The target is a DUF5615 domain-containing protein from Spirosoma, or possibly one domain of it. Its binding site combines an exposed strand with a neighbouring helical surface.

Target sequence: MKLTDFAILADENINPILVNTLRDNGFDVAHINDVGLGNTPDYVILSYAYNQNRIVLTLDDDFGTLIFKNKQPFIGIIRLHPGHLIGNIHIPTLQAILATDIDYQLPFLLIAEKRTDRIHIRYRTYTT

Starting design, a 63-residue minibinder: EKHIDIPLTPKVMLRFMRDFLKSVKRIMEKGKSKGLSDEEMEEYRKMAIEEVKYWAKELAAAQ

Structure prediction before any mutation:
């Protein structure tokens, strides 16, 4: 599958600049604040995303326990790292993900890290 | 696990900045028809300006 095949649920820490950039690139993006799930536990967010056929876009490592230890079902997770960049700006990281030609297998975890001189992407899939 | 590196050379950074600015222009032109309030549009404008400042600083440091 291509990245553009996925609808997205943006976690509460994903700022409007990322959401609007994704929407301008043709993605169906829902933000958890817009669907009334602000300040909800991560397991509820992940369950909602799964039931809506959405991948999760997040800044946090909080979903790891849910998918690895608790084995909670998910479609895909994209984590932008570091989660607390000065200015809270992840556009280069997002654009690097969009430029990457991955044949996505489900479920997947993609971690994209902005470093000084590059974006480093780690991608893996899981069979349950 | 697969690892992919995308270098942030000056050429790539300029391409990303250009593509971002095109997106900003489209969003500012169409924001109300897509349901953004005046307050959301102004906040988006402020964030976009800060992004450009950050990239200009990063680009200068890369040269």
């Amino acid at each position: 599958m291509k990245l553009t095949d996925f609808a997205i649920l943006a976690d509460e820490n994903i700022n409007p600049i990322l959401v609007n950039t994704l929407r301008d690139n043709g993605f169906d993006v829902a933000h958890i604040n817009d669907v009334g799930l602000g300040n909800t536990p991560d397991y509820v967010i992940l369950s909602y995303a799964y039931n809506q056929n959405r991948i999760v876009l997040t800044l946090d490592d909080d979903f790891g326990t849910l998918i690895f230890k608790n084995k909670q079902p998910f479609i895909g997770i994209i984590r932008l790292h570091p989660g607390h960049l000065i200015g809270n700006i992840h556009i280069p990281t997002l654009q690097a993900i969009l430029a990457t030609d991955i044949d996505y297998q489900l479920p997947f975890l993609l971690i994209a890290e902005k470093r000084t001189d590059r974006i480093h992407i780690r991608y893996r899939t899981y069979t349950t | 696990e697969k690892h992919i590196d995308i270098p942030l050379t000056p050429k790539v950074m300029l391409r990303f900045m250009r593509d971002f600015l095109k997106s900003v222009k489209r969003i500012m032109e169409k924001g109300k028809s897509k349901g953004l309030s005046d307050e959301e549009m102004e906040e988006y404008r402020k964030m976009a300006i800060e992004e450009v400042k950050y990239w200009a600083k990063e680009l200068a440091a890369a040269q």

The binder's opening strand pairs with the target backbone from D117 to Y123, while its two helices cover target residues around I17 and P92. Every structure and outcome here is computed, with effects drawn from comparing predicted interfaces, and nothing is measured. Each candidate is compared with the parent sequence, the best design up to that point.

Q: Can you tell me whether K32->R improves affinity?

A: No, predicted affinity is steady. This binder loop position makes no lasting contact with the target as either lysine or arginine. The parent stays.

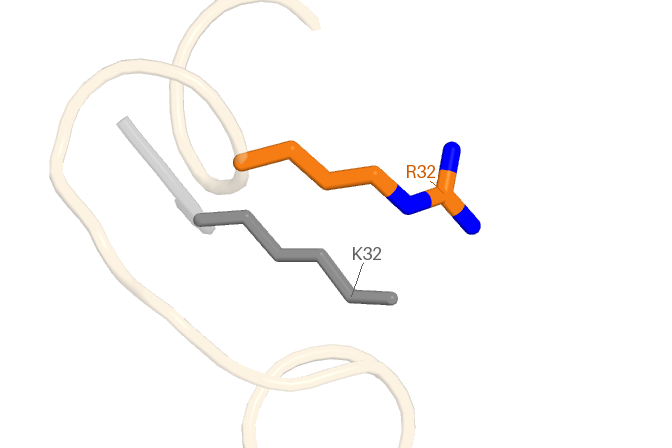
K32->R, with no target residue near enough to draw; close-ups show the old side chain in gray, the new in orange and target residues in blue. The close-ups each come from a single predicted structure, whose polar contacts are dashed; a bond that most other predictions lack is treated as absent in the text.

Q: Does W55->L damage the interface?

A: No, it is predicted to benefit binding, and becomes the parent. In the binder's second helix, tryptophan lies against target I91 and P92, while leucine keeps only P92. The smaller hydrophobic side chain may fit more easily, but the contacts do not explain the gain.

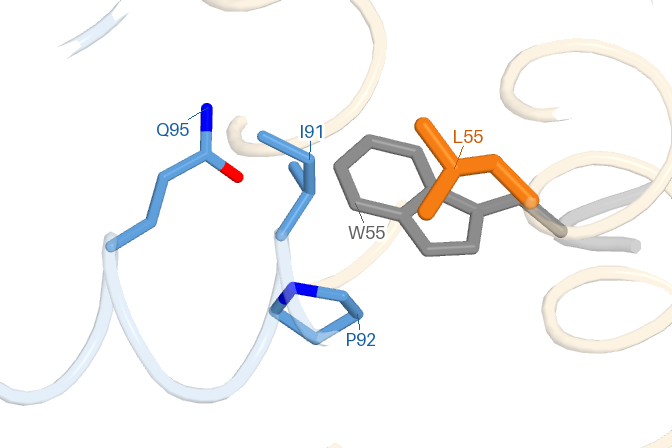
W55->L with target I91, P92 and Q95.

Q: Does P7->V sacrifice binding strength?

A: No, modelled strength is preserved. Both residues merely graze target D117 and R118 from the binder's strand. Binder D5 loses its salt bridge to target R118 without evident cost. The parent stays.

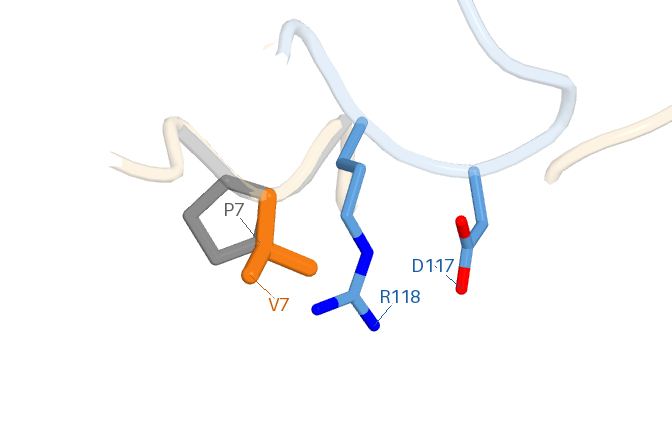
P7->V with target D117 and R118.

Q: What's the likely effect of L8->N + F16->L + E51->Q?

A: A large predicted loss, so the parent stays. In the loop after the binder's strand, N8 gains hydrogen bonds to the backbone of target R115 and T116 but leaves target I119. In the first helix, L16 keeps target P92 and loses Q95 and A96. In the second, Q51 adds contacts with target I17 and N88. The new hydrogen bonds may not repay the lost packing, though this candidate cannot separate the swaps.

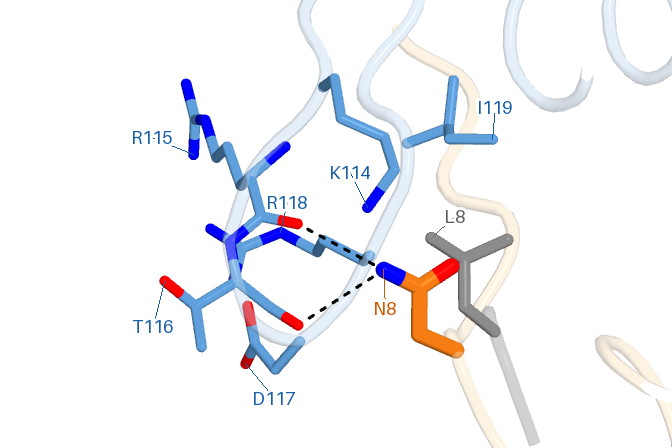
L8->N with target K114 through I119.

Q: With K2->I, would the binder hold on more firmly?

A: No, about as firmly as before in the prediction, and the parent stays. Both residues rest against target Y123 and pair with its backbone, a bond that needs no particular side chain.

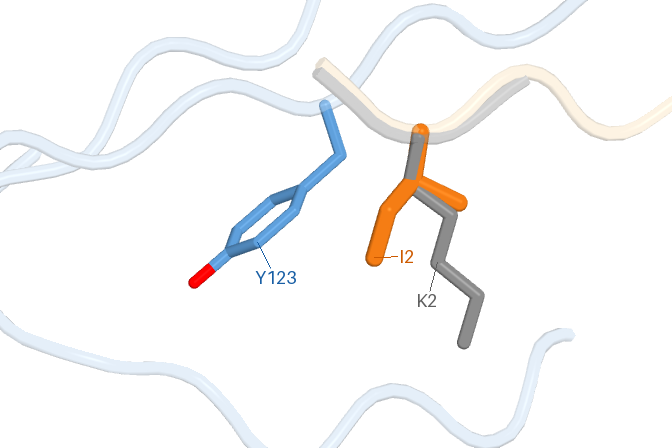
K2->I with target Y123.

Q: Can you say whether K2->R + D5->E + R26->K improves affinity?

A: No, predicted affinity drops, and the parent stays. R2 still pairs with target Y123, and K26, in the first helix, keeps the salt bridge to target D24. On the strand, the longer E5 loses aspartate's contacts with target R118 and its hydrogen bond to target H120. That makes it a plausible cause, though it is not tested alone.

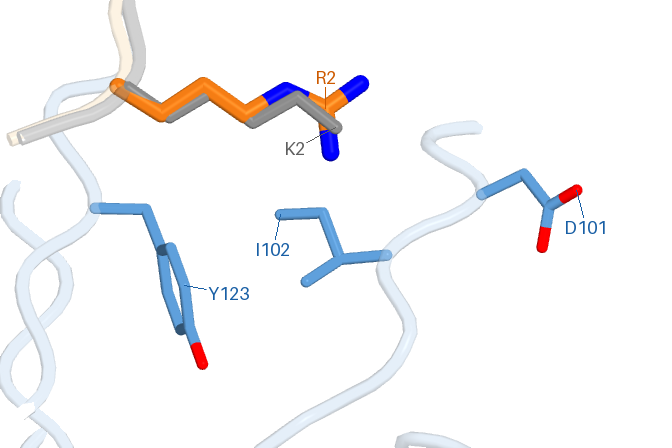
K2->R with target D101, I102 and Y123.

Q: Does Y54->I damage the interface?

A: No, binding is expected to hold. Either side chain reaches target I89 from the second helix, suggesting that this contact needs no aromatic ring. The parent stays.

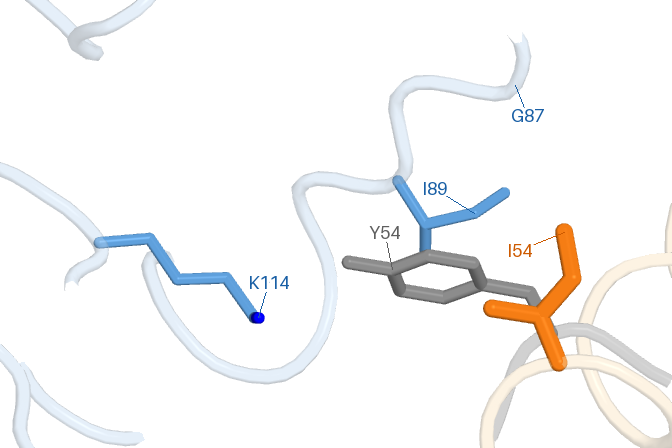
Y54->I with target G87, I89 and K114.

Q: Does K2->L sacrifice binding strength?

A: No, computed strength is preserved, and the parent stays. Leucine keeps the backbone pairing and packing with target Y123, so lysine's charge again seems dispensable.

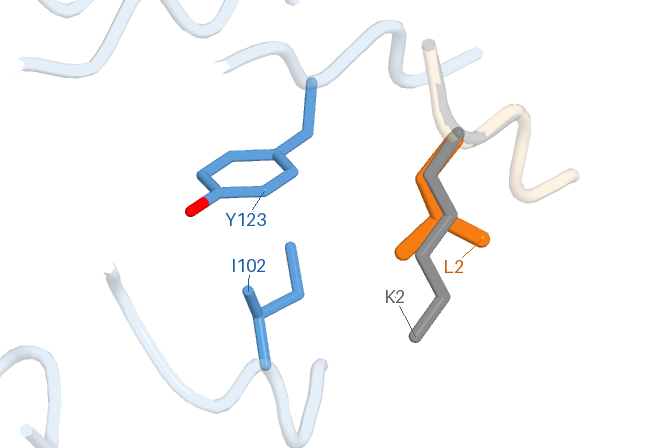
K2->L with target I102 and Y123.

Q: What's the likely effect of F16->W?

A: A predicted loss in binding, so the parent stays. Tryptophan keeps phenylalanine's contacts with target P92, Q95 and A96, while binder I6 loses touch with target I121. The larger ring may crowd the site, but the contacts alone do not show why it fares worse.

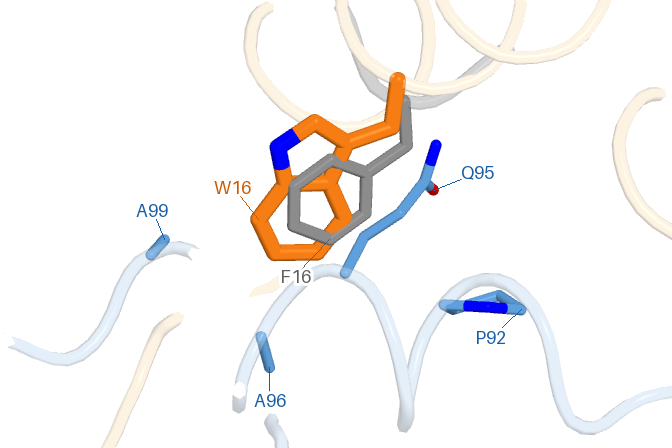
F16->W with target P92, Q95, A96 and A99.

Q: Would E1->Q give a firmer hold?

A: Yes, a firmer one in the prediction, and this becomes the parent. At the binder's tip, glutamate forms a salt bridge with target R122, whereas glutamine only brushes target Y123 and R124. Farther off, binder I27 gains contact with target D24, as it also does in neutral candidates. Exposed salt bridges can be worth little, but the gain is unexplained.

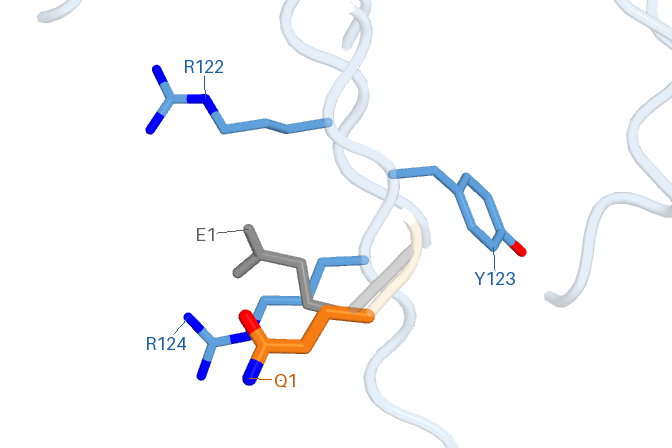
E1->Q with target R122, Y123 and R124.

Q: Can you tell me whether L8->H improves affinity?

A: No, predicted affinity is steady, and the parent stays. Histidine keeps the backbone bond to target D117 and packing against target R118 and I119, while losing target K114 and reaching P92. This loop position apparently has room for a polar ring.

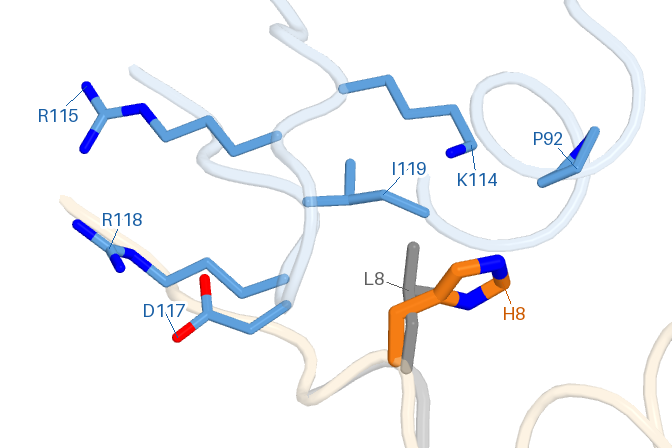
L8->H with target P92, K114, R115, D117, R118 and I119.

Q: Does F16->H damage the interface?

A: Yes, predicted binding suffers badly, and the parent stays. Histidine still meets target P92 and Q95 but loses A96, and binder I4, M47 and Y54 also shed contacts. A smaller, more polar ring probably covers this largely nonpolar patch poorly.

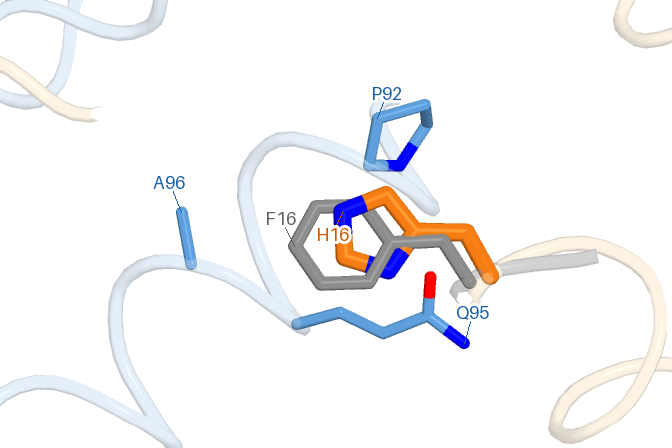
F16->H with target P92, Q95 and A96.

Q: Does L8->H + F16->L + G35->A sacrifice binding strength?

A: Yes, predicted strength falls steeply, and the parent stays. The binder cannot be placed with confidence, so there are no new contacts to read. L8->H is neutral alone and binder G35 has no stable target contact in the parent, which points toward F16->L, although replacing a loop glycine could also strain the fold.

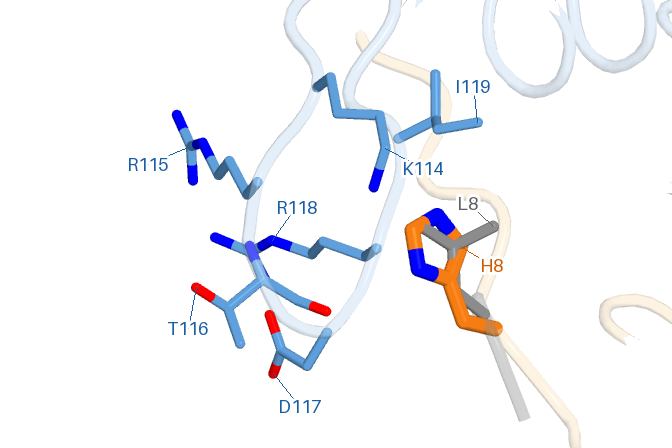
L8->H with target K114 through I119.

Q: What's the likely effect of F16->L alone?

A: A large predicted loss, so the parent stays. Leucine touches target P92 and Q95 but loses A96 and the hydrogen bond involving Q95. Being hydrophobic is apparently not enough, and phenylalanine's size and flat shape seem to matter. This swap could account for much of the loss in both combinations containing it.

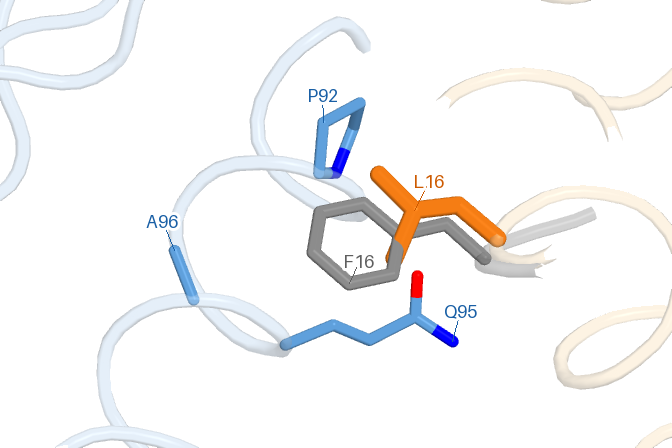
F16->L with target P92, Q95 and A96.

Q: With K2->Q + H3->D + L8->M, would the binder hold on more firmly?

A: No, less firmly in the prediction, and the parent stays. Q2 keeps target Y123 and adds a hydrogen bond with target R124. On the strand, D3 gains a salt bridge to R124 but loses histidine's hydrogen bond to target H120 and packing against target R122. M8 loses target K114. Positions 2 and 8 tolerate other single swaps, so H3->D is a suspect, though unproven.

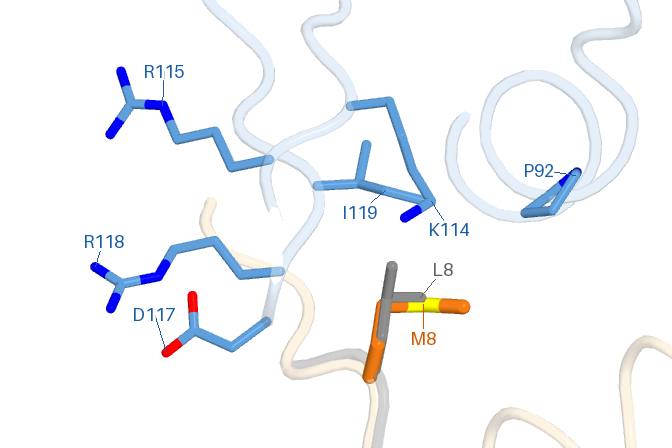
L8->M with target P92, K114, R115, D117, R118 and I119.

Q: Can you say whether D5->Q + I6->V + R26->E improves affinity?

A: No, predicted affinity drops, and the parent stays. Q5 hydrogen-bonds to target R118 and H120, but the shorter V6 loses target I121. E26 replaces the salt bridge to target D24 with a close pairing of negative charges. Repulsion is a reasonable explanation, though any of the swaps may contribute.

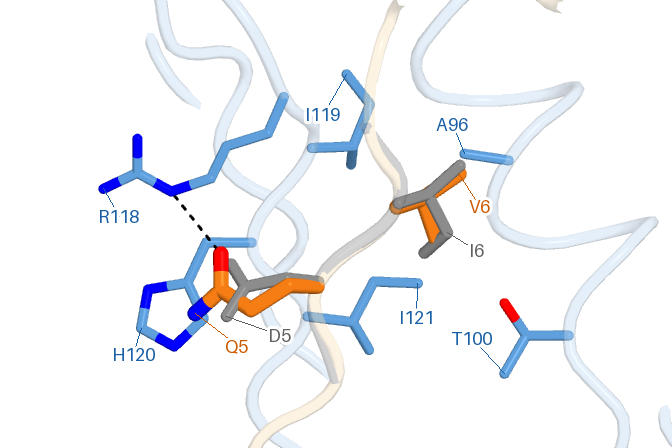
I6->V + D5->Q with target A96, T100 and R118 through I121.

Q: Does E58->W damage the interface?

A: Yes, binding is expected to suffer, and the parent stays. In the second helix, tryptophan gives up glutamate's salt bridge to target K114 and instead lies against K114 and P92. Binder L8 also loses K114. A small acidic side chain seems to suit this lysine better than a bulky ring.

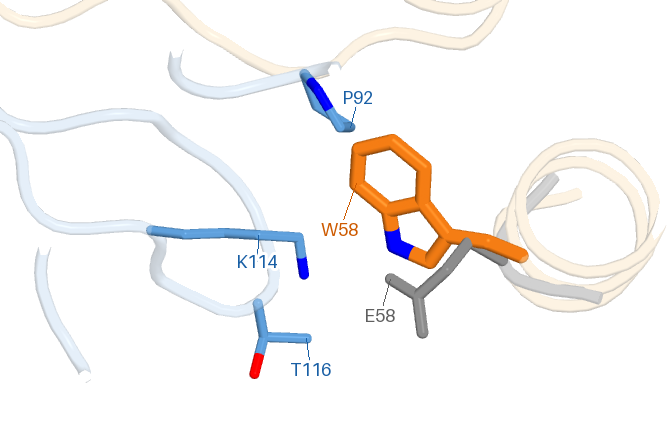
E58->W with target P92, K114 and T116.

Q: Does K32->R sacrifice binding strength in the current parent?

A: No, modelled strength is again preserved. Neither side chain has a lasting partner on the target, and the parent stays.

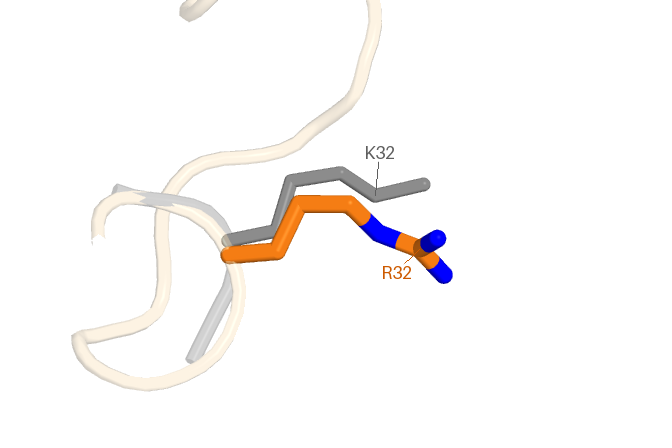
K32->R, with no target residue near enough to draw.

Q: What's the likely effect of L8->H + M17->W + K34->V?

A: A large predicted gain, and all three swaps are carried forward. H8 loses target K114 but hydrogen-bonds to the backbone of target T116. Binder positions 17 and 34 previously have no stable target contact. Now W17, in the first helix, covers target I91 and P92, and V34, in the loop between helices, makes a backbone hydrogen bond with target N20. Binder M13 and L36 also reach target P92 and P16, respectively. Broader hydrophobic coverage may explain the gain. L8->H is neutral alone, but neither other swap is isolated, so the credit belongs to the set.

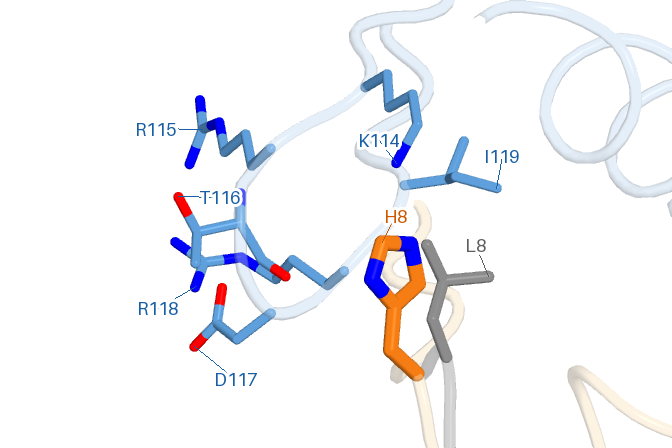
L8->H with target K114 through I119.

The best design overall carries E1->Q + L8->H + M17->W + K34->V + W55->L. It has a confidently modelled interface and is predicted to bind far better than the start.

Final sequence: QKHIDIPHTPKVMLRFWRDFLKSVKRIMEKGKSVGLSDEEMEEYRKMAIEEVKYLAKELAAAQ

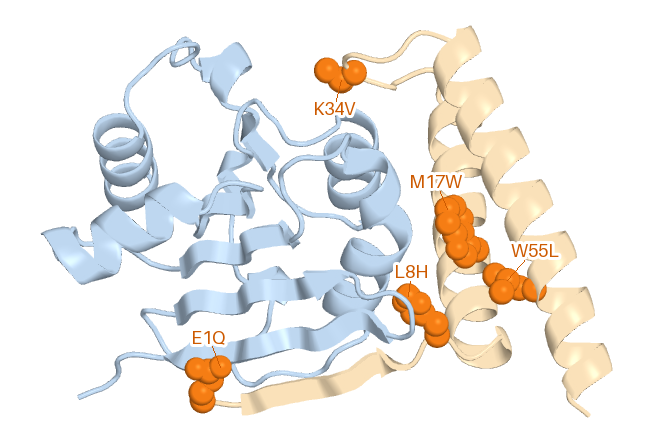
The final complex, with the target in pale blue, the binder in pale orange and side chains that differ from the start as orange spheres.

So what does this target want from a binder? The predictions favor a strand paired with target D117 to Y123, with hydrophobic I4 and I6 packing beside it and H3 and D5 hydrogen-bonding to target H120. Binder position 2 accepts varied side chains, position 8 takes leucine or histidine, and position 1 does better with glutamine than glutamate.

On the helical surface, they favor phenylalanine at binder position 16 against target P92, Q95 and A96, where leucine, histidine and tryptophan all do worse. The best design adds W17 beside F20 over target I91, together with V34, and has leucine rather than tryptophan at 55. It keeps the positive R26 facing target D24.

The predictions discourage replacing F16 or putting tryptophan at binder position 58, although the E58 salt bridge is absent from the final model. Less certainly, since these swaps appear only in combinations, they caution against changing H3 or D5, shortening I6, or setting a negative charge opposite target D24.